# Antibody Fv designs against a Dabb family protein

The binder, an antibody Fv, covers a surface of a Dabb family protein from Balneolales where a helical stretch lies beside β-strands. All structures and binding effects described here come from computation, and none has been measured.

Target sequence: MILHSVFFYLKKDAPENTAEEMQKDIKEKLSKIDSVKTIWAGPPEGIDRDVVDNDYTMSLHAQFEDLAALQRYQSDPLHVAFVEKYKPAFQEIRVFDTRIS

Starting Fv: VH: DVQLVESGGGLVQPGGSRKLSCAASGFTFSNYEMHWVRQAPEKGLEWVAYISKDGSKKYYADTVKGRFTISRDNPKNTLFLQMTSLRSEDTAMYYCARFDNSGNSLTRTMDVWGAGTTVTVSS VL: DIQLTQSPASLAVSLGQRVTISCRASESVLDSFVYLLQWYQQKPGQPPKLLIYAESYLYSGVPARFSGSGSGTDFSLNIHPVEEDDIAMYFCQQTASYPYTFGGGTKLEIK

Backbone model:
């Protein structure tokens, strides 16, 4: 099983409500993709510790059965539409794929 | 200044061998994945080989698989391409390229290239 | 393998005009939330230089008259206004899957 974690760093000049809209679309649209077992989204908690990266704007966390399931998610029309809608706002993206039992 | 300098090219007979070097300076070499890319005279670019930061992963184009070996010496900031069983089709300018894999998915690209070294395979 | 088809193979334009170079991928170059499609400039006797990464992001130090766009499998490099310094070969590249591949190139000349 794969935990797919994505941290979005939005441009400073992105429209004010972009992160909120992303969170809504992740919960309402990406969650409907058949290969997604679970999906979560949220901004940084903002804990003030030097080792904590609070600079990202929104994160996404999704579980998949295997690599093939993750690949079906990435090619799904709902995922592609999300990318097309929000890619103008992306400044940096960090992607982590974790093996979970 | 970030710089990559290739060397070791030259004239070689078909079936011969050649080892290319790429000397890196101005950055932390061990933090970067590296590639070789070649360009035949008046032709396009062809990706040749990849090596991971620690050298544990290597990928090759089908056109060179089994004949070329990519390697790196991180303490010496040097990338290598060992070429064997050379063919006339291997005649090209060979570039080493730094690949930014710093964790930002947007910047996964060959951002710095060397000037290249020419390998000519001719009988 | 992902094949990249560039068009046109060559073109000649007047200074100050707009140039659009197309790159079509045989399959998607989207990986997660990123289109992994680059544009390079290569002047005679020089190595390729990165212009655009991730489809539309301008590399540091590249003039703003260069821009990239696209989605899915269809991508464009735009140059406006064209300057004499822009005489070069232009290549698209994908880094979405191995083997990494390049387009066949487009030669830009000034009339």
């Amino acid at each position: 099983m794969i935990l797919h974690s994505v941290f979005f760093y939005l441009k400073k000049d992105a429209p004010e409500n972009t992160a909120e809209e992303m969170q809504k679309d992740i919960k309402e649209k990406l969650s409907k993709i058949d290969s997604v077992k679970t999906i979560w989204a949220g901004p940084p908690e903002g804990i003030d510790r030097d080792v904590v990266d609070n600079d990202y704007t929104m994160s996404l966390h999704a579980q998949f059965e295997d690599l093939a399931a993750l690949q079906r998610y990435q090619s799904d029309p709902l995922h592609v539409a999300f990318v097309e809608k929000y890619k103008p706002a992306f400044q940096e993206i960090r992607v982590f794929d974790t093996r979970i039992s | 200044d970030v710089q990559l300098v290739e060397s070791g090219g030259g004239l070689v007979q078909p079936g011969g061998s050649r080892k290319l070097s790429c000397a890196a300076s101005g950055f932390t070499f061990s933090n970067y994945e590296m590639h070789w890319v070649r360009q035949a005279p008046e032709k396009g670019l062809e990706w040749v080989a990849y090596i991971s930061k620690d050298g544990s992963k290597k990928y090759y184009a089908d056109t060179v698989k089994g004949r070329f070996t990519i390697s790196r010496d991180n303490p010496k900031n040097t990338l290598f391409l060992q070429m064997t069983s050379l063919r006339s089709e291997d005649t090209a300018m060979y570039y080493c390229a730094r690949f930014d894999n710093s964790g930002n998915s947007l910047t996964r690209t060959m951002d710095v290239w060397g000037a290249g070294t020419t390998v000519t395979v001719s009988s | 393998d992902i094949q990249l088809t560039q068009s046109p193979a060559s073109l000649a334009v007047s200074l100050g005009q707009r140039v659009t170079i197309s790159c079509r991928a045989s399959e998607s170059v989207l990986d997660s939330f990123v289109y992994l499609l680059q544009w390079y400039q290569q002047k005679p006797g020089q190595p390729p230089k990165l212009l655009i990464y991730a489809e539309s992001y301008l590399y540091s130090g590249v003039p703003a008259r260069f821009s990239g766009s696209g989605s899915g499998t269809d991508f464009s490099l735009n140059i406006h206004p064209v300057e004499e310094d822009d005489i070069a070969m232009y290549f698209c590249q994908q880094t979405a899957s191995y083997p990494y591949t390049f387009g066949g190139g487009t030669k830009l000349e000034i009339k």

Numbering is sequential along each chain, and residues without a heavy-chain or light-chain label belong to the target. Heavy-chain CDR-H3 runs along the strand at Gln91 to Ile93, while light-chain CDR-L1 and CDR-L2 cover the helix at His79 to Lys87 and its surroundings. Each design modifies the baseline, the best sequence so far, and its replacements carry forward only if it improves on it.

Design 1. Replacing heavy-chain glycine 103 with aspartate, in CDR-H3, is predicted to be very harmful. Both residues only graze the target, but neighboring heavy-chain Asn104 loses its hydrogen bond to the Ile93 backbone, and packing along the strand thins. The loop may need glycine's flexibility.

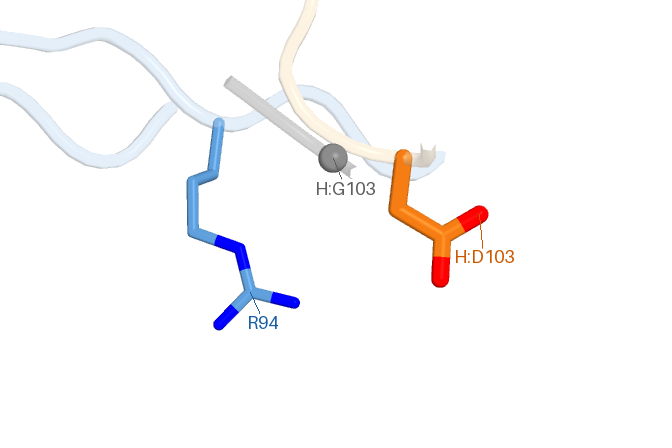
Heavy-chain glycine 103 to aspartate near Arg94, with the old residue gray, the new one orange and the target blue. Throughout, dashed lines are the polar contacts of just the one model drawn; the text counts only contacts that most of the models share.

Design 2. With light-chain leucine 30 to valine, in CDR-L1, predicted binding is reduced. Leucine rests against Val83, whereas valine makes no stable contact and is probably too short to reach the helix.

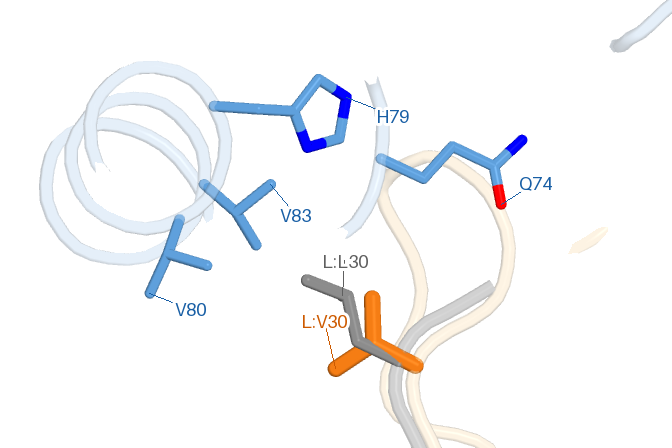
Light-chain leucine 30 to valine, with Gln74, His79, Val80 and Val83.

Design 3. Heavy-chain asparagine 104 to arginine is computed to be unfavorable. Arginine adds a salt bridge with Glu92 and packing on Arg94, and binds Ile93 backbone to backbone. However, heavy-chain Ser105 loses a hydrogen bond and its packing at Ile93, a cost that may outweigh the charge pairing.

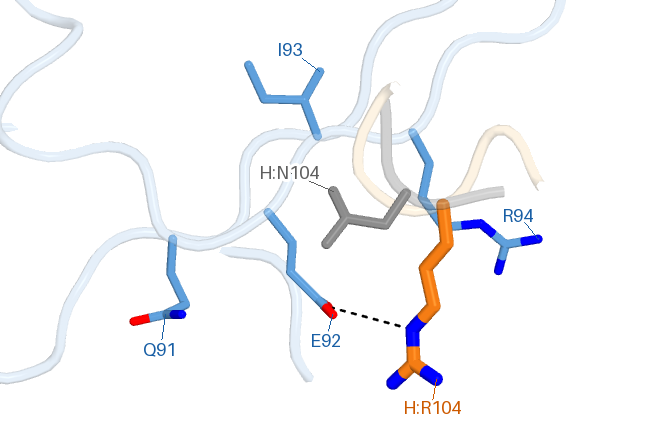
Heavy-chain asparagine 104 to arginine beside Glu92, Ile93 and Arg94.

Design 4. Light-chain serine 32 to leucine with light-chain valine 34 to phenylalanine sharply reduces predicted binding. Both positions go from marginal contact to packing, leucine on His4, Gln74 and Val95, and phenylalanine on Phe90 and Ile93. CDR-H3 meanwhile loses hydrogen bonds to Ile93, suggesting that the added bulk displaces it.

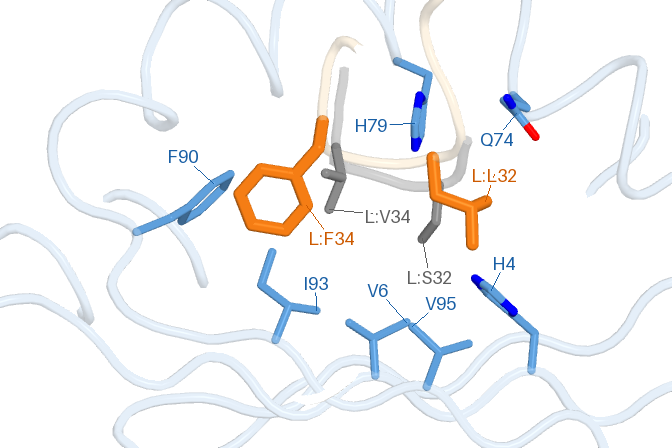
Light-chain serine 32 to leucine and valine 34 to phenylalanine, with His4, Gln74, Phe90, Ile93 and Val95.

Design 5. Combining heavy-chain glycine 103 to valine with light-chain glutamate 55 to leucine is strongly unfavorable by computation. No reliable binding arrangement emerges. Leucine cannot retain glutamate's salt bridge with Lys87, and valine may restrict CDR-H3, but their effects cannot be separated.

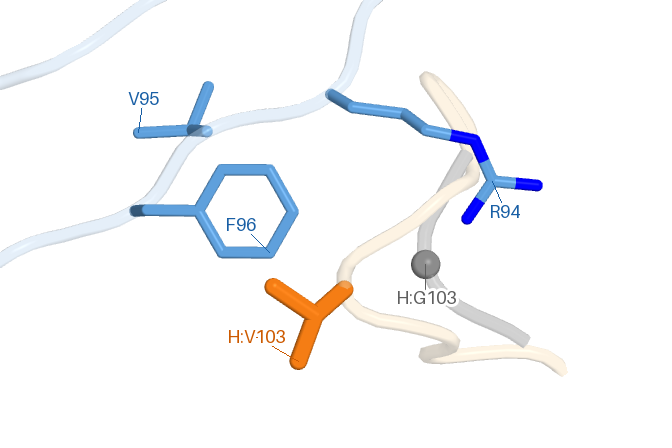
Heavy-chain glycine 103 to valine, laid onto the baseline pose near Arg94, Val95 and Phe96.

Design 6. Heavy-chain asparagine 104 to aspartate is predicted to be very harmful. Aspartate still packs on Glu92, but now puts like charges together, and the hydrogen bond to Ile93 disappears. Repulsion and the loss of the amide donor are plausible causes.

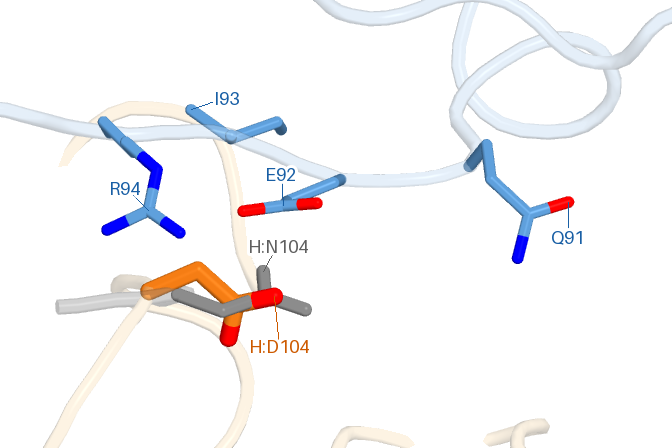
Heavy-chain asparagine 104 to aspartate beside Glu92 and Ile93.

Design 7. For light-chain leucine 30 to isoleucine, predicted binding is reduced. Packing moves from Val83 to Val80, and nearby gains, including a hydrogen bond from light-chain Asp31 to Gln74, do not compensate. Like valine, isoleucine branches near the backbone and may fit Val83 poorly.

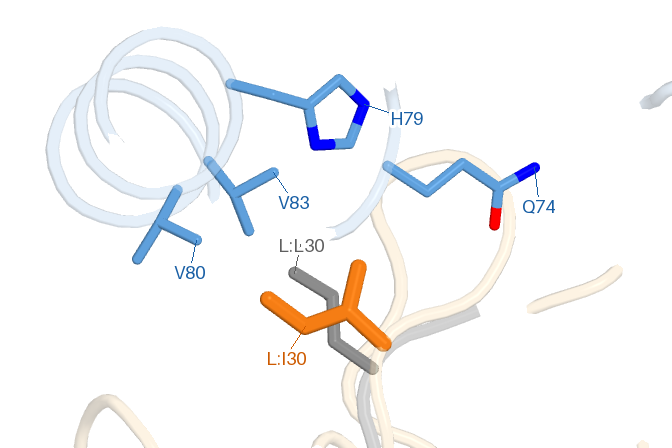
Light-chain leucine 30 to isoleucine near Val80 and Val83.

Design 8. Light-chain glutamate 55 to arginine with light-chain tyrosine 57 to alanine, both in CDR-L2, is computed to be highly unfavorable. The complex cannot be modelled with confidence. Arginine reverses the charge that paired with Lys87, while alanine removes the side chain that packed on Phe90 and hydrogen-bonded to the backbone of Lys87 and Phe90. Either could be responsible.

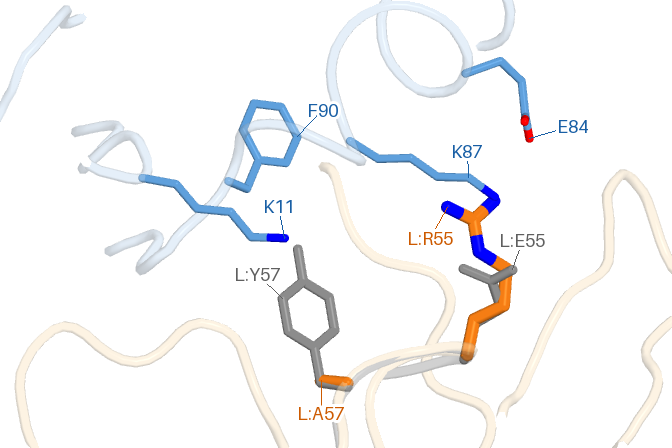
Light-chain glutamate 55 to arginine and tyrosine 57 to alanine, laid onto the baseline pose near Lys87 and Phe90.

Design 9. Heavy-chain serine 102 to threonine with light-chain phenylalanine 33 to tyrosine is predicted to be helpful, and this design becomes the baseline. Tyrosine keeps the ring's packing on Val6, Phe8, His79, Phe82 and Val83, gives up Phe90, and adds hydrogen bonds to His4 and Tyr73. Light-chain Ser32 gains a hydrogen bond to Gln74. Threonine, like serine, only brushes Arg94. The new hydroxyl plausibly suits a hydrophobic pocket with polar partners, though neither replacement is tested alone.

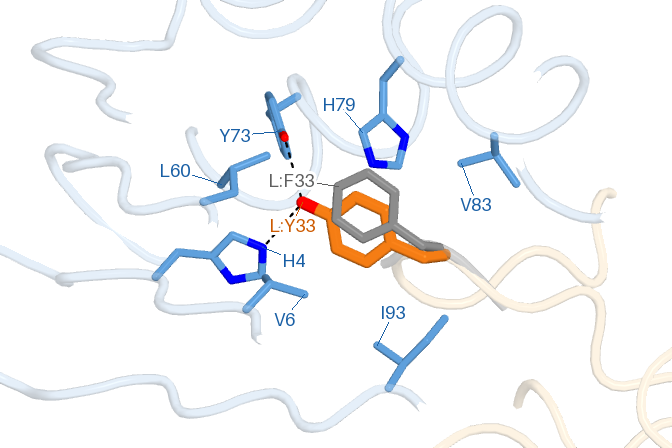
Light-chain phenylalanine 33 to tyrosine among His4, Val6, Tyr73, His79 and Val83.

Design 10. After light-chain leucine 30 to phenylalanine and light-chain serine 32 to glutamine, predicted binding is greatly reduced. Both new residues pack on Gln74 and hydrogen-bond to it through their backbones. Phenylalanine keeps Val83 and trades Val80, which leucine now also touches, for His79. Light-chain Tyr33 loses Phe82 and light-chain Tyr35 loses Val83, suggesting that the loop shifts.

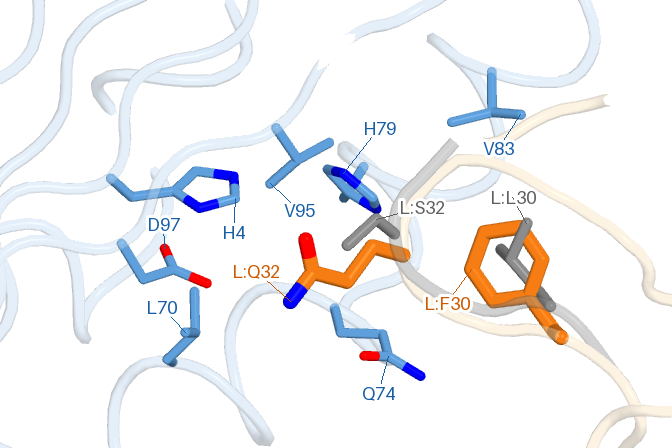
Light-chain leucine 30 to phenylalanine and serine 32 to glutamine, with Gln74, His79 and Val83.

Design 11. Light-chain aspartate 31 to arginine with light-chain tyrosine 33 to histidine is predicted to be very harmful. The binder's placement becomes uncertain. Aspartate had little contact with Gln74, whereas tyrosine occupied the pocket. A smaller, more polar ring may fill it poorly, but the charge reversal could also contribute.

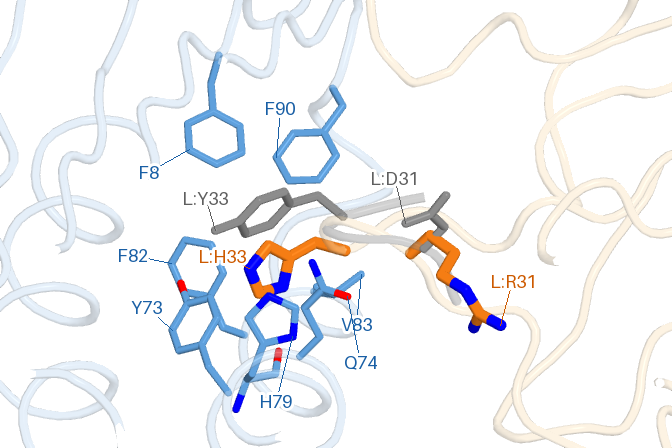
Light-chain aspartate 31 to arginine and tyrosine 33 to histidine, laid onto the baseline pose near Tyr73, Gln74 and His79.

Design 12. Pairing heavy-chain asparagine 104 to aspartate with light-chain leucine 30 to phenylalanine is computed to be strongly unfavorable. No dependable model shows what becomes of their contacts with the strand and helix. Aspartate alone is damaging in design 6, so the role of phenylalanine remains unresolved.

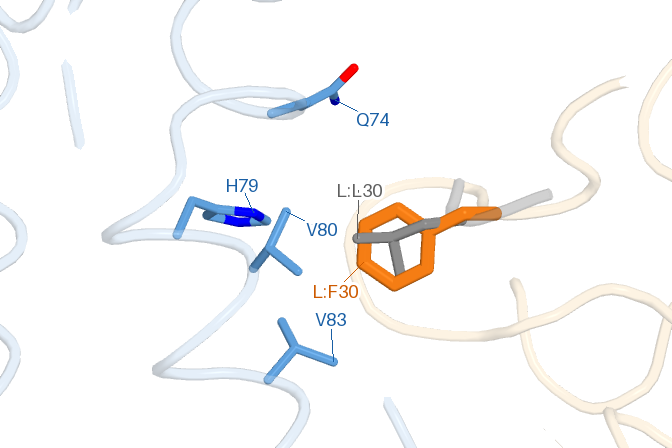
Light-chain leucine 30 to phenylalanine near His79, Val80 and Val83.

Design 13. Light-chain tyrosine 33 to serine greatly reduces predicted binding. Serine touches Phe8 and Phe90 but loses the hydrogen bonds to His4 and Tyr73 and most of the packing. A hydroxyl apparently offers little without a ring to position it and fill the pocket.

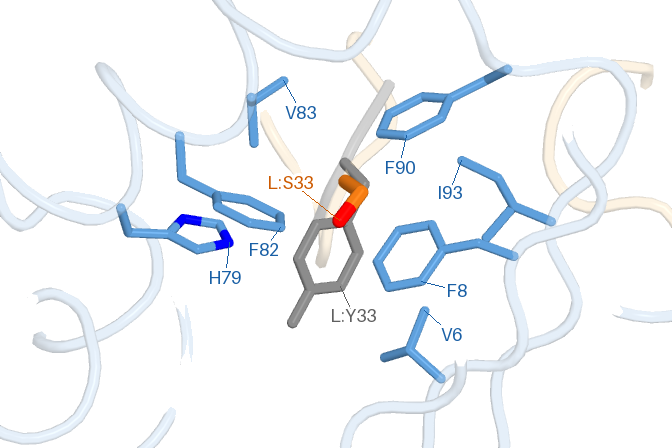
Light-chain tyrosine 33 to serine among Val6, Phe8, His79, Phe82 and Phe90.

Design 14. With light-chain serine 32 to aspartate, predicted binding is improved, and the replacement joins the baseline. Serine's hydrogen bond to Gln74 is lost, and aspartate only skims His4, Gln74, His79, Val83 and Val95. The contacts do not explain the gain.

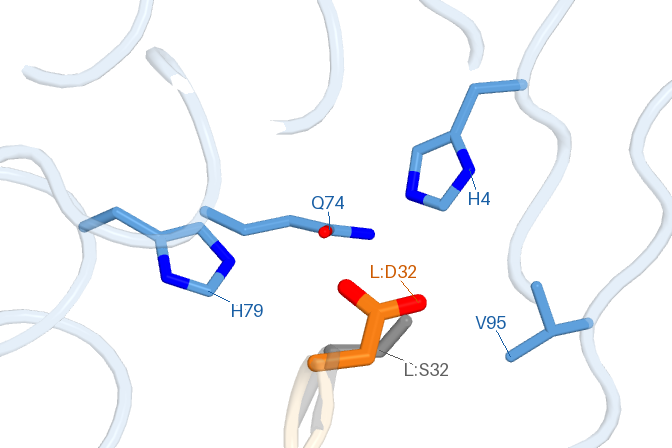
Light-chain serine 32 to aspartate near His4, Gln74, His79 and Val95.

Design 15. Heavy-chain serine 105 to glycine is computed to be unfavorable. Serine packs on Ile93 and hydrogen-bonds to its backbone through both main chain and side chain, while glycine hardly reaches it. The flanking residues rearrange their contacts with Ile93 but apparently cannot replace this anchor.

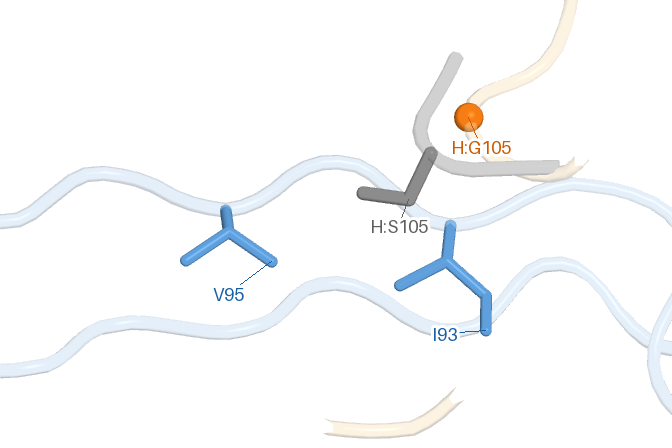
Heavy-chain serine 105 to glycine beside Ile93 and Val95.

Design 16. Heavy-chain leucine 106 to tyrosine is predicted to be very harmful. Packing on Gln91 and Glu92 gives way to a faint contact with Ile93, and light-chain Tyr57 loses its hydrogen bond to Lys87. The ring may be too large to lie along the strand.

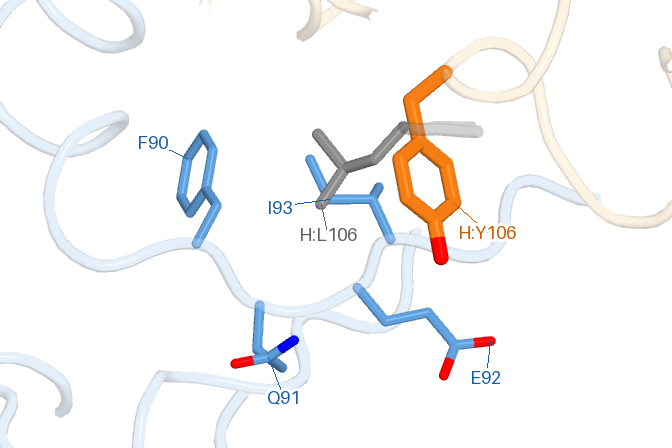
Heavy-chain leucine 106 to tyrosine near Gln91, Glu92 and Ile93.

Design 17. Predicted binding is greatly reduced by heavy-chain asparagine 104 to glutamate. Asparagine's packing and hydrogen bond are lost, as is the backbone pairing of heavy-chain Ser105 with Ile93. As with aspartate, a negative charge sits near Glu92 and probably repels it.

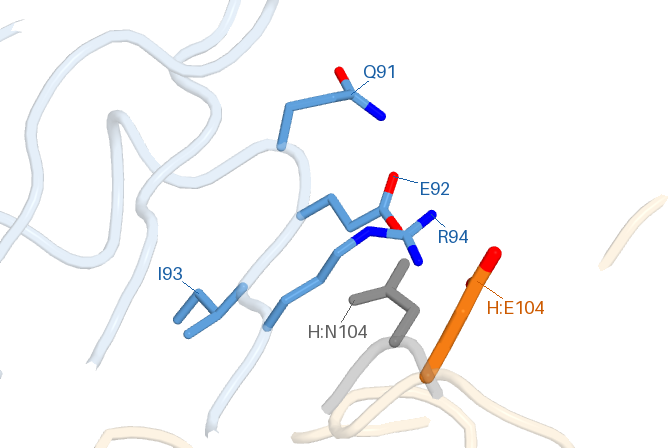
Heavy-chain asparagine 104 to glutamate beside Glu92 and Ile93.

Design 18. Heavy-chain leucine 106 to isoleucine with light-chain leucine 30 to arginine is computed to be highly unfavorable. Isoleucine extends the strand packing to Phe90 and Ile93. Arginine keeps Val83, loses Val80, and hydrogen-bonds to His79 and the Gln74 backbone. These mostly richer contacts do not account for the outcome.

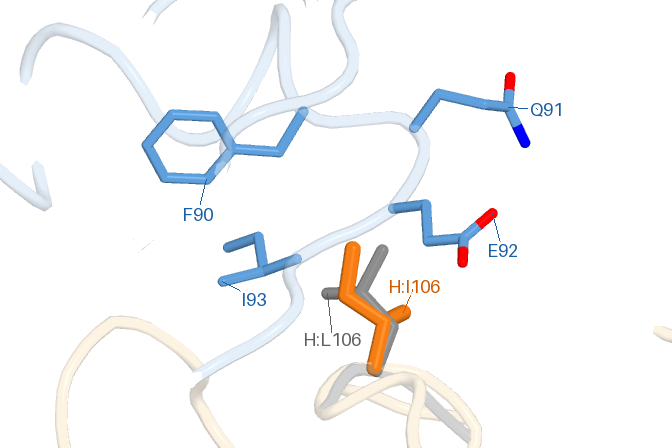
Heavy-chain leucine 106 to isoleucine along Phe90, Gln91, Glu92 and Ile93.

Design 14 is the best overall, carrying heavy-chain serine 102 to threonine, light-chain serine 32 to aspartate and light-chain phenylalanine 33 to tyrosine. Its interface is confidently modelled, and its predicted binding is greatly improved over the start.

Final Fv: VH: DVQLVESGGGLVQPGGSRKLSCAASGFTFSNYEMHWVRQAPEKGLEWVAYISKDGSKKYYADTVKGRFTISRDNPKNTLFLQMTSLRSEDTAMYYCARFDNTGNSLTRTMDVWGAGTTVTVSS VL: DIQLTQSPASLAVSLGQRVTISCRASESVLDDYVYLLQWYQQKPGQPPKLLIYAESYLYSGVPARFSGSGSGTDFSLNIHPVEEDDIAMYFCQQTASYPYTFGGGTKLEIK

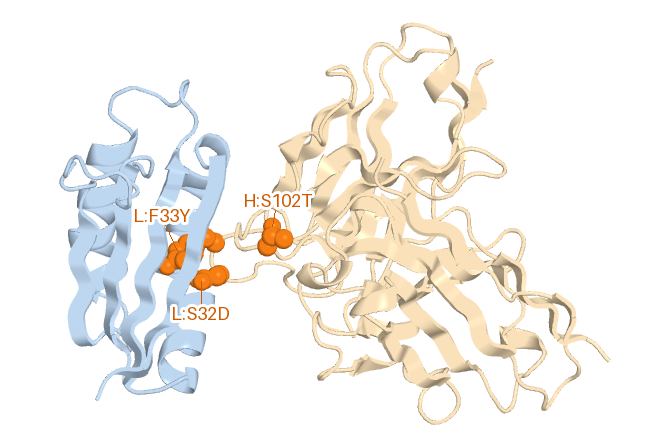
The final complex, with the target pale blue, the binder pale orange and side chains differing from the start as orange spheres.

Against this target, the predictions favor a large aromatic residue at light-chain 33, with tyrosine packing on Val6, Phe8, His79 and Val83 and hydrogen-bonding to His4 and Tyr73. They favor leucine at light-chain 30 against the helix and aspartate at light-chain 32. Along the strand, they favor flexible glycine, neutral asparagine, hydrogen-bonding serine and aliphatic leucine at heavy-chain 103 to 106. Light-chain Tyr35, Glu55 and Tyr57 hold Glu84, Lys87 and Phe90, although none is tested alone.

The predictions disfavor negative charge beside Glu92, a small residue in the aromatic pocket, branching near the backbone at light-chain 30, and the bulkier pairs tried in CDR-L1. Extra contacts are generally not favored when they cost CDR-H3 its hydrogen bonds to the Ile93 backbone.